The surface that the nanobody covered on the nucleoside-triphosphatase THEP1 from Methanopyrus kandleri consisted mainly of β-strands, bordered by loops and parts of helices. It mixed acidic and basic side chains with aliphatic and aromatic ones.

Target sequence: MPHNVVLTGRPGIGKTTVCLKVRNVLEEEGYTVGGIYCPEIREGGRRIGFEIVDLTEGDRYLLAREGASGPRVGRYGVFVDNLERAAESIERAVKRTDVVIVDEVGPMELKSNAFVDAVRRAADAHTPAIFVVHERSRHPVVVDLREERPDVVRFRVTLSNRDELSDRILEHVLEWLEER

Starting nanobody sequence: EVQLVESGGGLVQAGGSLRLSCAASGFTDDKLLMYWYRQAPGKQRVVVASISGGGHTDYSNSVKGRFTISRDNAKNTVYLQMNSLKPEDTAVYYCARLEEEGTGLELHWGQGTQVTVSS

Co-folded model of the target and the binder:
Amino acid sequence: MPHNVVLTGRPGIGKTTVCLKVRNVLEEEGYTVGGIYCPEIREGGRRIGFEIVDLTEGDRYLLAREGASGPRVGRYGVFVDNLERAAESIERAVKRTDVVIVDEVGPMELKSNAFVDAVRRAADAHTPAIFVVHERSRHPVVVDLREERPDVVRFRVTLSNRDELSDRILEHVLEWLEER
Amino acid sequence: EVQLVESGGGLVQAGGSLRLSCAASGFTDDKLLMYWYRQAPGKQRVVVASISGGGHTDYSNSVKGRFTISRDNAKNTVYLQMNSLKPEDTAVYYCARLEEEGTGLELHWGQGTQVTVSS
Repeated sequence: MPHNVVLTGRPGIGKTTVCLKVRNVLEEEGYTVGGIYCPEIREGGRRIGFEIVDLTEGDRYLLAREGASGPRVGRYGVFVDNLERAAESIERAVKRTDVVIVDEVGPMELKSNAFVDAVRRAADAHTPAIFVVHERSRHPVVVDLREERPDVVRFRVTLSNRDELSDRILEHVLEWLEER
Repeated sequence: EVQLVESGGGLVQAGGSLRLSCAASGFTDDKLLMYWYRQAPGKQRVVVASISGGGHTDYSNSVKGRFTISRDNAKNTVYLQMNSLKPEDTAVYYCARLEEEGTGLELHWGQGTQVTVSS
């Protein structure tokens, strides 16, 4: 029986919105949700970076910024030490929460081996998990989630389905939670 | 409607110290990151340090070990302790804060305070 949901789709199509809608419903139903998501930081509407947010504890730290040092993805320098903290957040959530969200497993996050390992462990665990994965990355952990693992329900988010996907995801996740 | 007021800038000799303060009002969420930026003459604004509501800090490599960001959530105030100052630290220093906007964050900042480090 699958225990994982994987979302793909174009940048900006609404993947994070779908994840946060699912989280809100699960919390209203009395379930705990952990993991991380990575909102963008804007200045005057222009994207200048990203945060990491711990969904359980609410802690926030930098993922990437224009002008930052560290490994680069496009114009952004990546804060790899903060991805080590994100990996710890994911691992705690697997053990301590009902559902884990990881938004996103993408080029910035993949700069950390600890993050990659935490993603693999979350996918292997029985705890229901939702991953947003990069649509084009060829990193082995992303290809496994997007294309290969048999224990995954996969959705590509589109303009035509994005308003109803949270309900479909919830049908799966709630079923998995009830069978535990 | 975030309002940010920086203070504590001035003229100091190399090797000296200054403490900047940023009083913030209009908070909607005290968990959001707050920043110090600086803009040297003829350069773009760059991030110097950040602090989360829970006290997690990040620093640019150029100031790590010399500058310390801290916050007092009861006073809605963020500080930047600047030690071992160098002439290249000369800049206008800006406090900045994030506000939630949709699923993302919008950066807002204050008027700035001048720091001048003489040799």

All structures and effects came from computation, and none was measured in the laboratory. Residues were numbered sequentially along each chain, not by an antibody scheme. Every mutation was in the binder, and each mutant was made from the running best and compared with it.

The first mutant combined L32G and L33V in CDR1, H56I in CDR2 and E100F in CDR3. The old residues had no assignable contacts, because the starting design could not be placed reliably on the target. The modelled interaction got stronger, and this mutant became the running best. Binder V33 and F100 lay against target R60, which G32 only grazed, while binder I56 rested on target Y61 and R85. Nonpolar packing along the tyrosine and arginine side chains may have helped, although no mutation was tested alone.

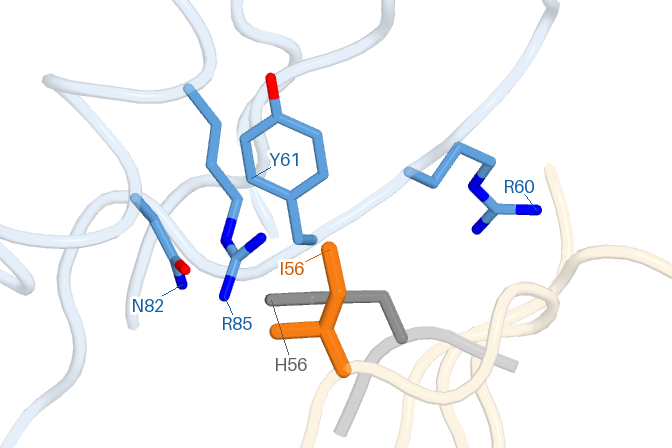
H56I is shown with target R60, Y61, N82 and R85, with the old side chain in gray, the new one in orange and the target residues in blue. The close-ups each come from a single predicted structure, whose polar contacts are dashed; the text counts only contacts that most of the models share.

Y35F, G104Q and L105N came next. Binder Y35 had touched target L62, and G104 had brushed target P39, E40 and R42. Binder L105 had packed against target P39, I41 and E51 while pairing its backbone with target E40 and R42. The mutations were expected to reduce affinity, and no dependable binding geometry emerged. A polar asparagine plausibly suited the proline and isoleucine surface poorly.

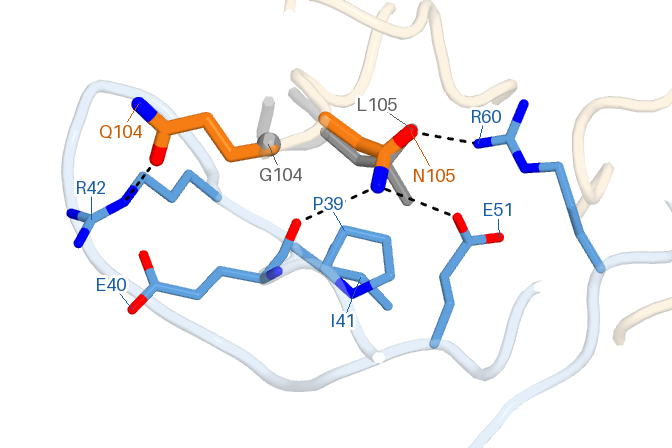
L105N and G104Q are shown with target P39, E40, I41, R42 and E51.

K31L was paired with F100I. Binder K31 had hydrogen-bonded to the backbone of target E57 and touched target G58, and F100 had leaned on target R60. The modelled interaction became much weaker, leaving the binder's placement uncertain. A hydrogen-bond donor and an aromatic ring were removed together, and no contacts were available to show whether either loss mattered.

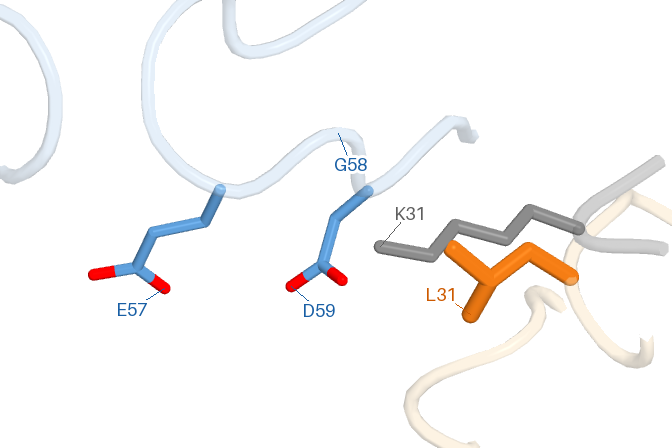
K31L is shown beside target E57, G58 and D59.

Within CDR3, T103M replaced a residue that skimmed target T16, T17, L20, Y37 and P39, and L107W replaced one whose backbone paired with that of target R42. A large reduction in affinity was expected. The complex was poorly defined, possibly because the larger side chains crowded the loop where it met the target strand.

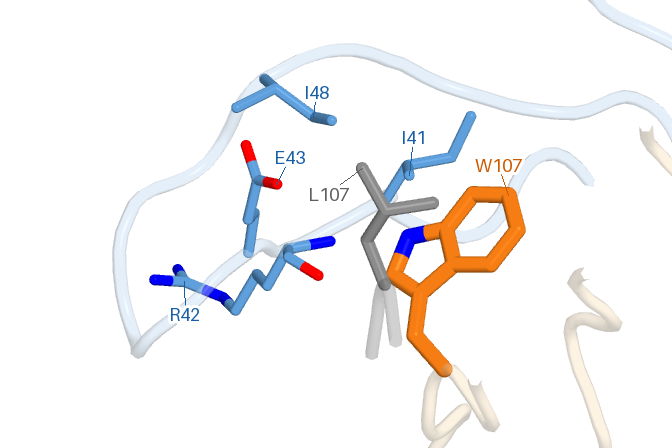
L107W is shown with target I41, R42, E43 and I48.

L107W was also combined with L98F, at a CDR3 position that had packed against target I41 and E51. Here too the modelled interaction got far weaker, with no trustworthy pose. The shared tryptophan was a reasonable suspect, but a phenyl ring at position 98 might also have been too bulky.

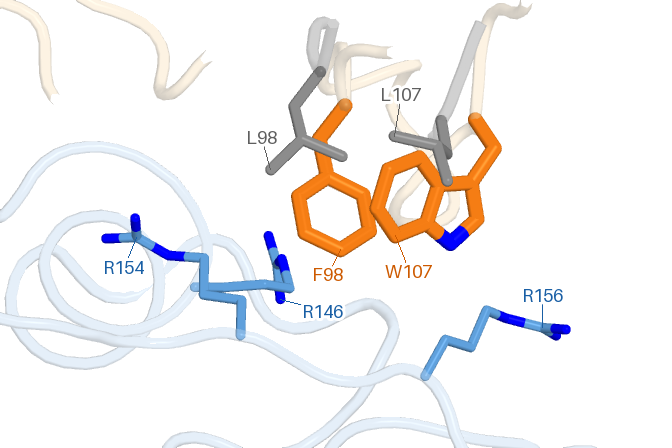
L98F and L107W are shown with target R146, R154 and R156, with the old binder laid onto the new pose.

Another mutant carried G32Y, I56E, G104E and L105E. Both glycines had made only glancing contact, whereas I56 had covered target Y61 and R85, and L105 target P39, I41 and E51. The set was expected to reduce affinity sharply, and the binder had no settled position. Placing carboxylates at nonpolar packing sites was probably costly, especially near target E51.

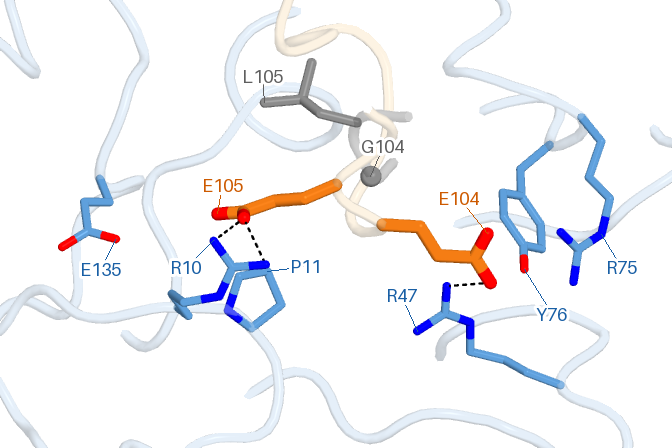
L105E and G104E are shown with target R10, P11, R47, R75 and Y76, with the old binder overlaid on the new pose.

S52T, at a CDR2 residue lightly touching target R60 and Y61, was tested with L105E. The modelled interaction again weakened greatly, and its contacts could not be assigned. Since S52T added only a methyl group, the charge introduced at the site facing target P39, I41 and E51 was the likelier cause.

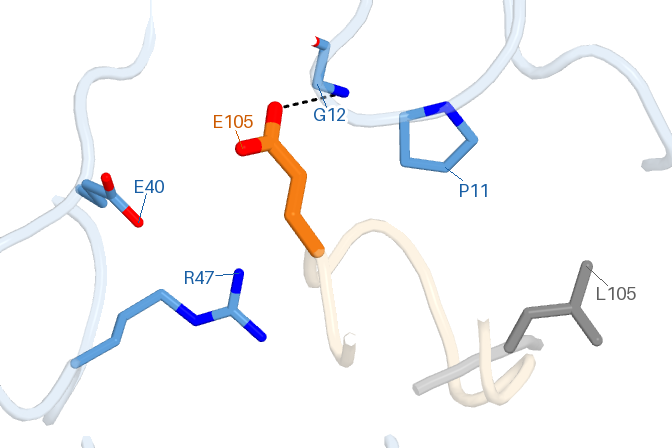
L105E is shown with target P11, G12, E40 and R47, with the old binder superimposed on the new pose.

G32Y, Y35V and D58Y altered residues that had, respectively, grazed target R60, touched target L62 and rested on target F79. Predicted affinity fell steeply, and no reliable complex was obtained. Removing one aromatic ring and adding others elsewhere may have spoiled the fit of CDR1 and CDR2.

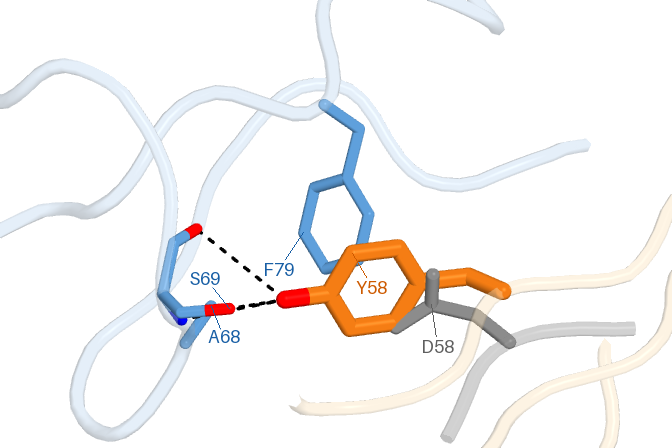
D58Y is shown with target A68, S69 and F79.

The next mutant joined G53W and I56E in CDR2 to G104H and L105M in CDR3. Binder G53 had just reached target R60, I56 had lain on target Y61 and R85, and the CDR3 pair had run along target P39 to R42. The modelled interaction got weaker and the pose was uncertain. Either bulk in place of the glycines or charge at position 56 could have been responsible.

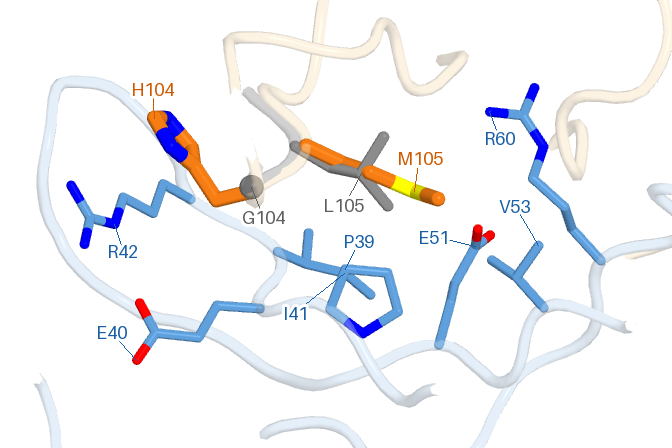
L105M and G104H are shown with target P39, E40, I41, R42 and E51.

D29E, D58V and L105I changed a CDR1 residue that formed a salt bridge with target R60, the residue on target F79 and the leucine on target P39 and I41. Together they were expected to reduce affinity markedly. Two of the mutations were conservative, and without a credible pose the contacts did not explain the result.

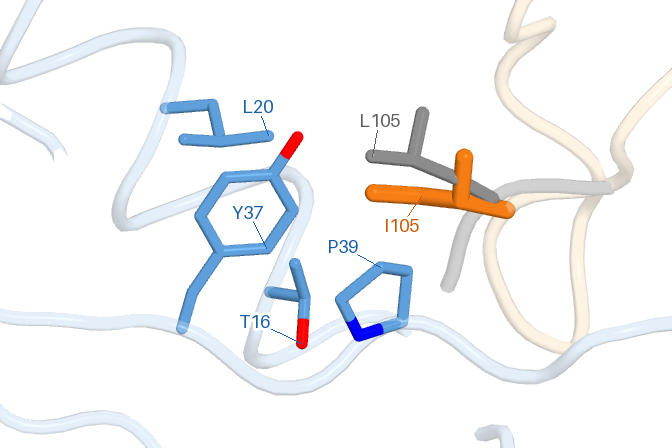
L105I is shown with target T16, L20, Y37 and P39, with the old binder laid onto the new pose.

K31E, Y35M and L105M replaced the lysine bonded to the backbone of target E57, the tyrosine on target L62 and the same CDR3 leucine. The modelled interaction was much weaker, with no well-defined arrangement of the chains. A glutamate near target E57 and D59 might have been repelled, though the flexible methionines could also have packed poorly.

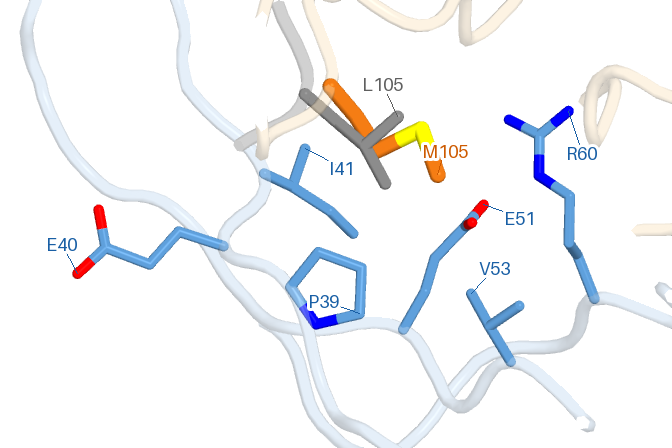
L105M is shown with target P39, E40, I41 and E51.

L98T and L105V shortened two CDR3 leucines that had both contacted target I41 and E51. This pair was expected to enhance affinity greatly and was carried forward in the running best. Binder T98 packed against target E51 and hydrogen-bonded to target E51 and R60, also reaching R60 through its backbone. V105 preserved the leucine's packing partners and backbone pairing. Elsewhere, binder F100 gained contact with target V53, and T103 settled against target T16. The new bonds suggested that a small hydroxyl side chain suited this charged spot, although the share due to V105 was not separated.

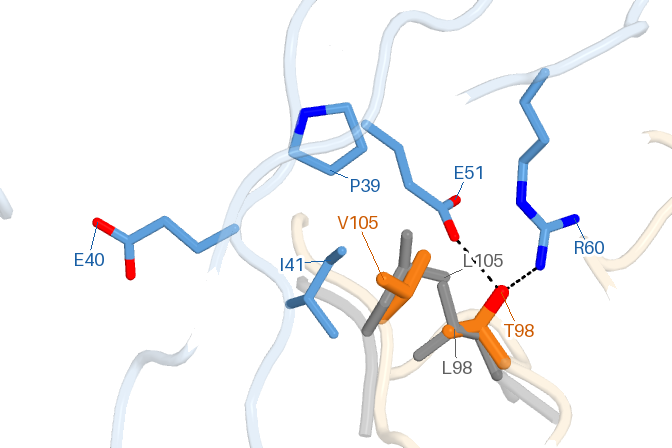
L105V and L98T are shown with target P39, E40, I41, E51 and R60.

K31F, V33L and D58N were made on that background. Binder K31 had bonded to the backbone of target E57, V33 had touched target E51 and R60, and D58 had lain on target F79. The modelled interaction got stronger, making this mutant the running best. The restored L33 spanned target E51, Y61 and L62, and N58 stayed on target F79 while hydrogen-bonding to target N82. F31 only skimmed target G58 to R60, but binder S52 and the G53 backbone gained hydrogen bonds to target D59. The longer reach of leucine and the added CDR2 bonds offered a plausible explanation.

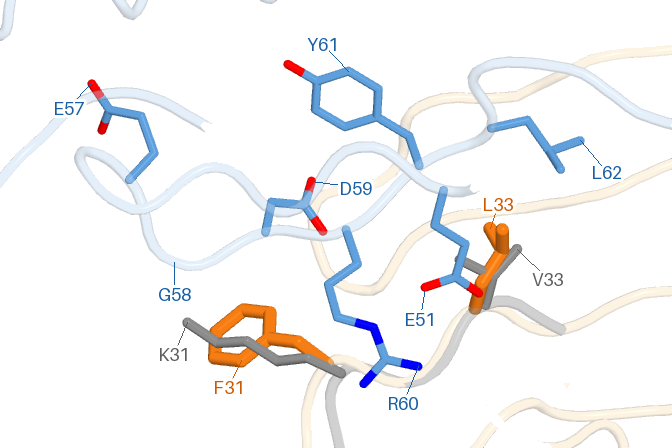
V33L and K31F are shown with target E51 and E57 through L62.

G53A and F100E affected a glycine whose backbone bonded to target D59 and a ring lying on target V53 and R60. Expected affinity was essentially unchanged, so the running best was retained. A53 kept the backbone bond, and E100 formed a salt bridge with target R60 while binder D29 lost its own. Binder L33 and T98 no longer packed against target E51, whereas binder Y37 and E106 gained packing with target R65 and E43, respectively. These exchanges appeared to cancel.

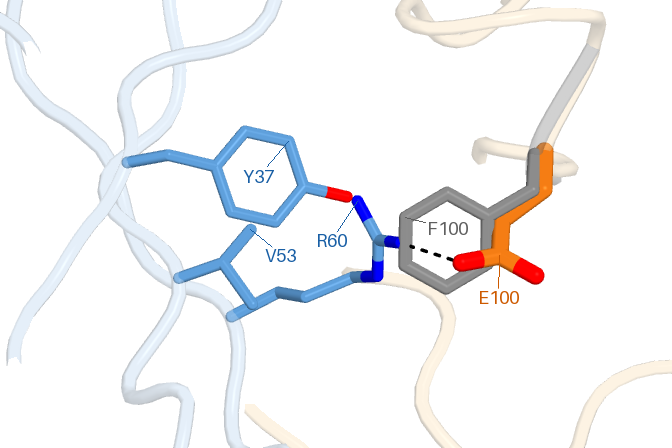
F100E is shown with target Y37, V53 and R60.

In the mutant with G54R, I56H and E106H, the old residues had respectively bonded to target D59, covered target Y61 and R85, and bonded to the backbone of target G44. The modelled interaction stayed about as strong, and the mutations were not kept. R54 retained the backbone bond to target D59 and reached the backbone of target E57. H56 hydrogen-bonded to target R85 but left Y61, and H106 bonded to the backbone of target R42 and touched E43. Binder Y35 also gained a bond to target E51. Such polar contacts may have done little more than replace bonds to water.

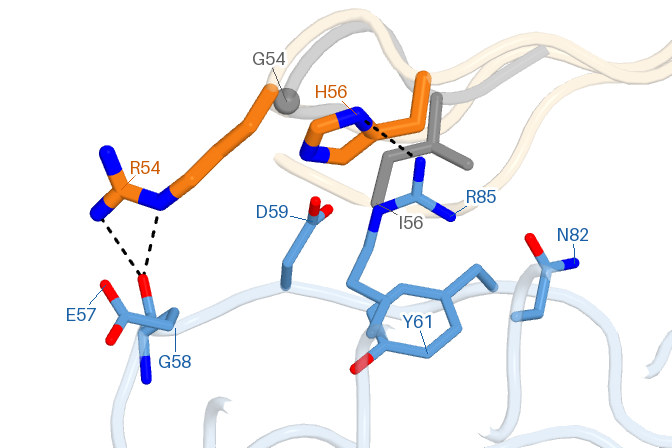
I56H and G54R are shown with target E57, D59, Y61 and R85.

F31K, G53V and F100L changed residues that had skimmed target G58 to R60, bonded to target D59, and covered target V53 and R60, respectively. Little difference in affinity was expected, and the running best stood. K31 hydrogen-bonded to target G58 and R60, and V53 in the binder kept its backbone bond. L100 made only faint contacts, binder T98 lost its backbone bond to target R60, and binder Y37 gained packing with target R65. Gains in CDR1 possibly offset a looser CDR3.

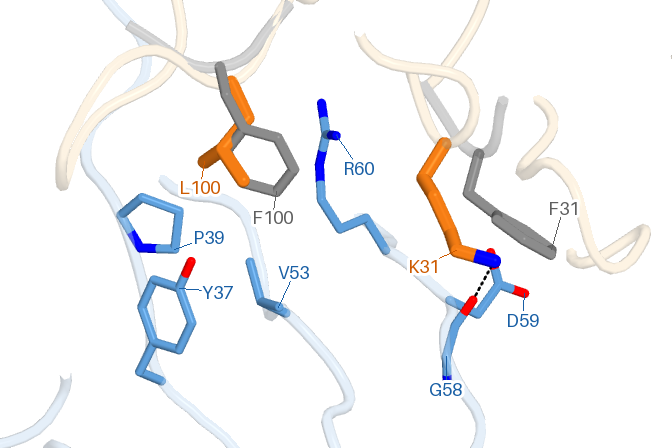
F100L and F31K are shown with target Y37, P39, V53, G58, D59 and R60.

D30S, G53A, N58D and T103V were introduced together. Binder D30 had no consistent partner, G53 had bonded to target D59, N58 had engaged target F79 and N82, and T103 had touched target T16 and T17. The modelled interaction got weaker. S30 remained unengaged, A53 kept its bond and V103 extended to target L20, while D58 touched target L62 and F79 without bonding to N82. Binder E106 traded its bond to target G44 for a salt bridge with target R42. Binder Y35 lost its packing on target L62, and W109 its bond to target E43. The losses probably outweighed the gains, but could not be traced to one mutation.

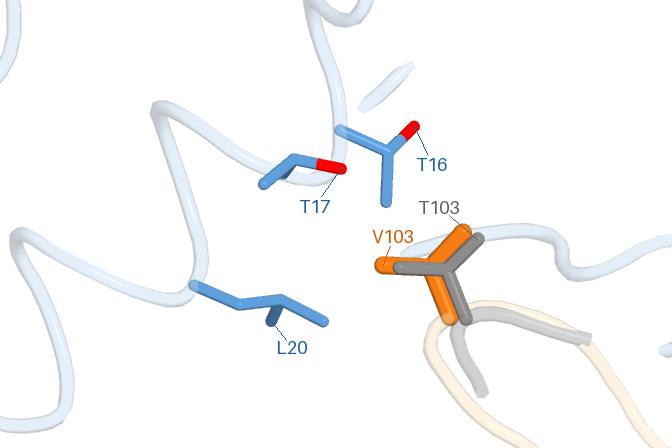
T103V is shown with target T16, T17 and L20.

The top-ranked design was therefore the mutant that added K31F, V33L and D58N. It differed from the start by K31F, L32G, H56I, D58N, L98T, E100F and L105V, and had a well-defined modelled interface and much higher expected affinity.

Final nanobody sequence: EVQLVESGGGLVQAGGSLRLSCAASGFTDDFGLMYWYRQAPGKQRVVVASISGGGITNYSNSVKGRFTISRDNAKNTVYLQMNSLKPEDTAVYYCARTEFEGTGVELHWGQGTQVTVSS

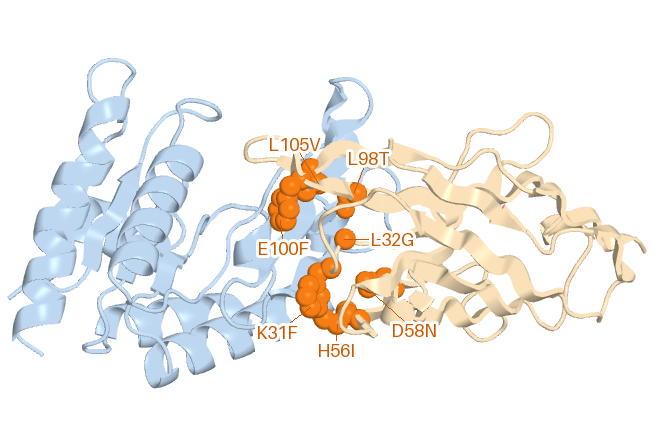
The whole final complex is shown with the target in pale blue, the binder in pale orange and the side chains that differ from the start as orange spheres.

Overall, the predictions favored a CDR3 that paired its backbone with target E40 and R42 through binder positions 105 and 107. They favored a compact nonpolar valine at 105, against target P39 and I41, together with a small hydrogen-bonding threonine at 98, facing target E51 and R60. In CDR1 and CDR2, the preferred design used L33, Y35 and I56 to cover target Y61 and L62, and a neutral amide at 58 to meet target F79 and N82. Binder D29 paired with target R60, binder residues 52 to 54 bonded to target D59, and framework Y37 and W109 bonded to target R65 and E43.

Binder positions 31, 53 and 100 allowed some variety: lysine or phenylalanine at 31, glycine, alanine or valine at 53, and phenylalanine, leucine or glutamate at 100. The predictions disfavored mutants with acidic residues at 56 or 105, tryptophan at 107, tyrosine at 32, or replacements for Y35 or G104. Asparagine, methionine and isoleucine at 105 also appeared only in mutants predicted to bind more weakly. Because every mutant carried several mutations, these preferences applied most firmly to the combinations tested.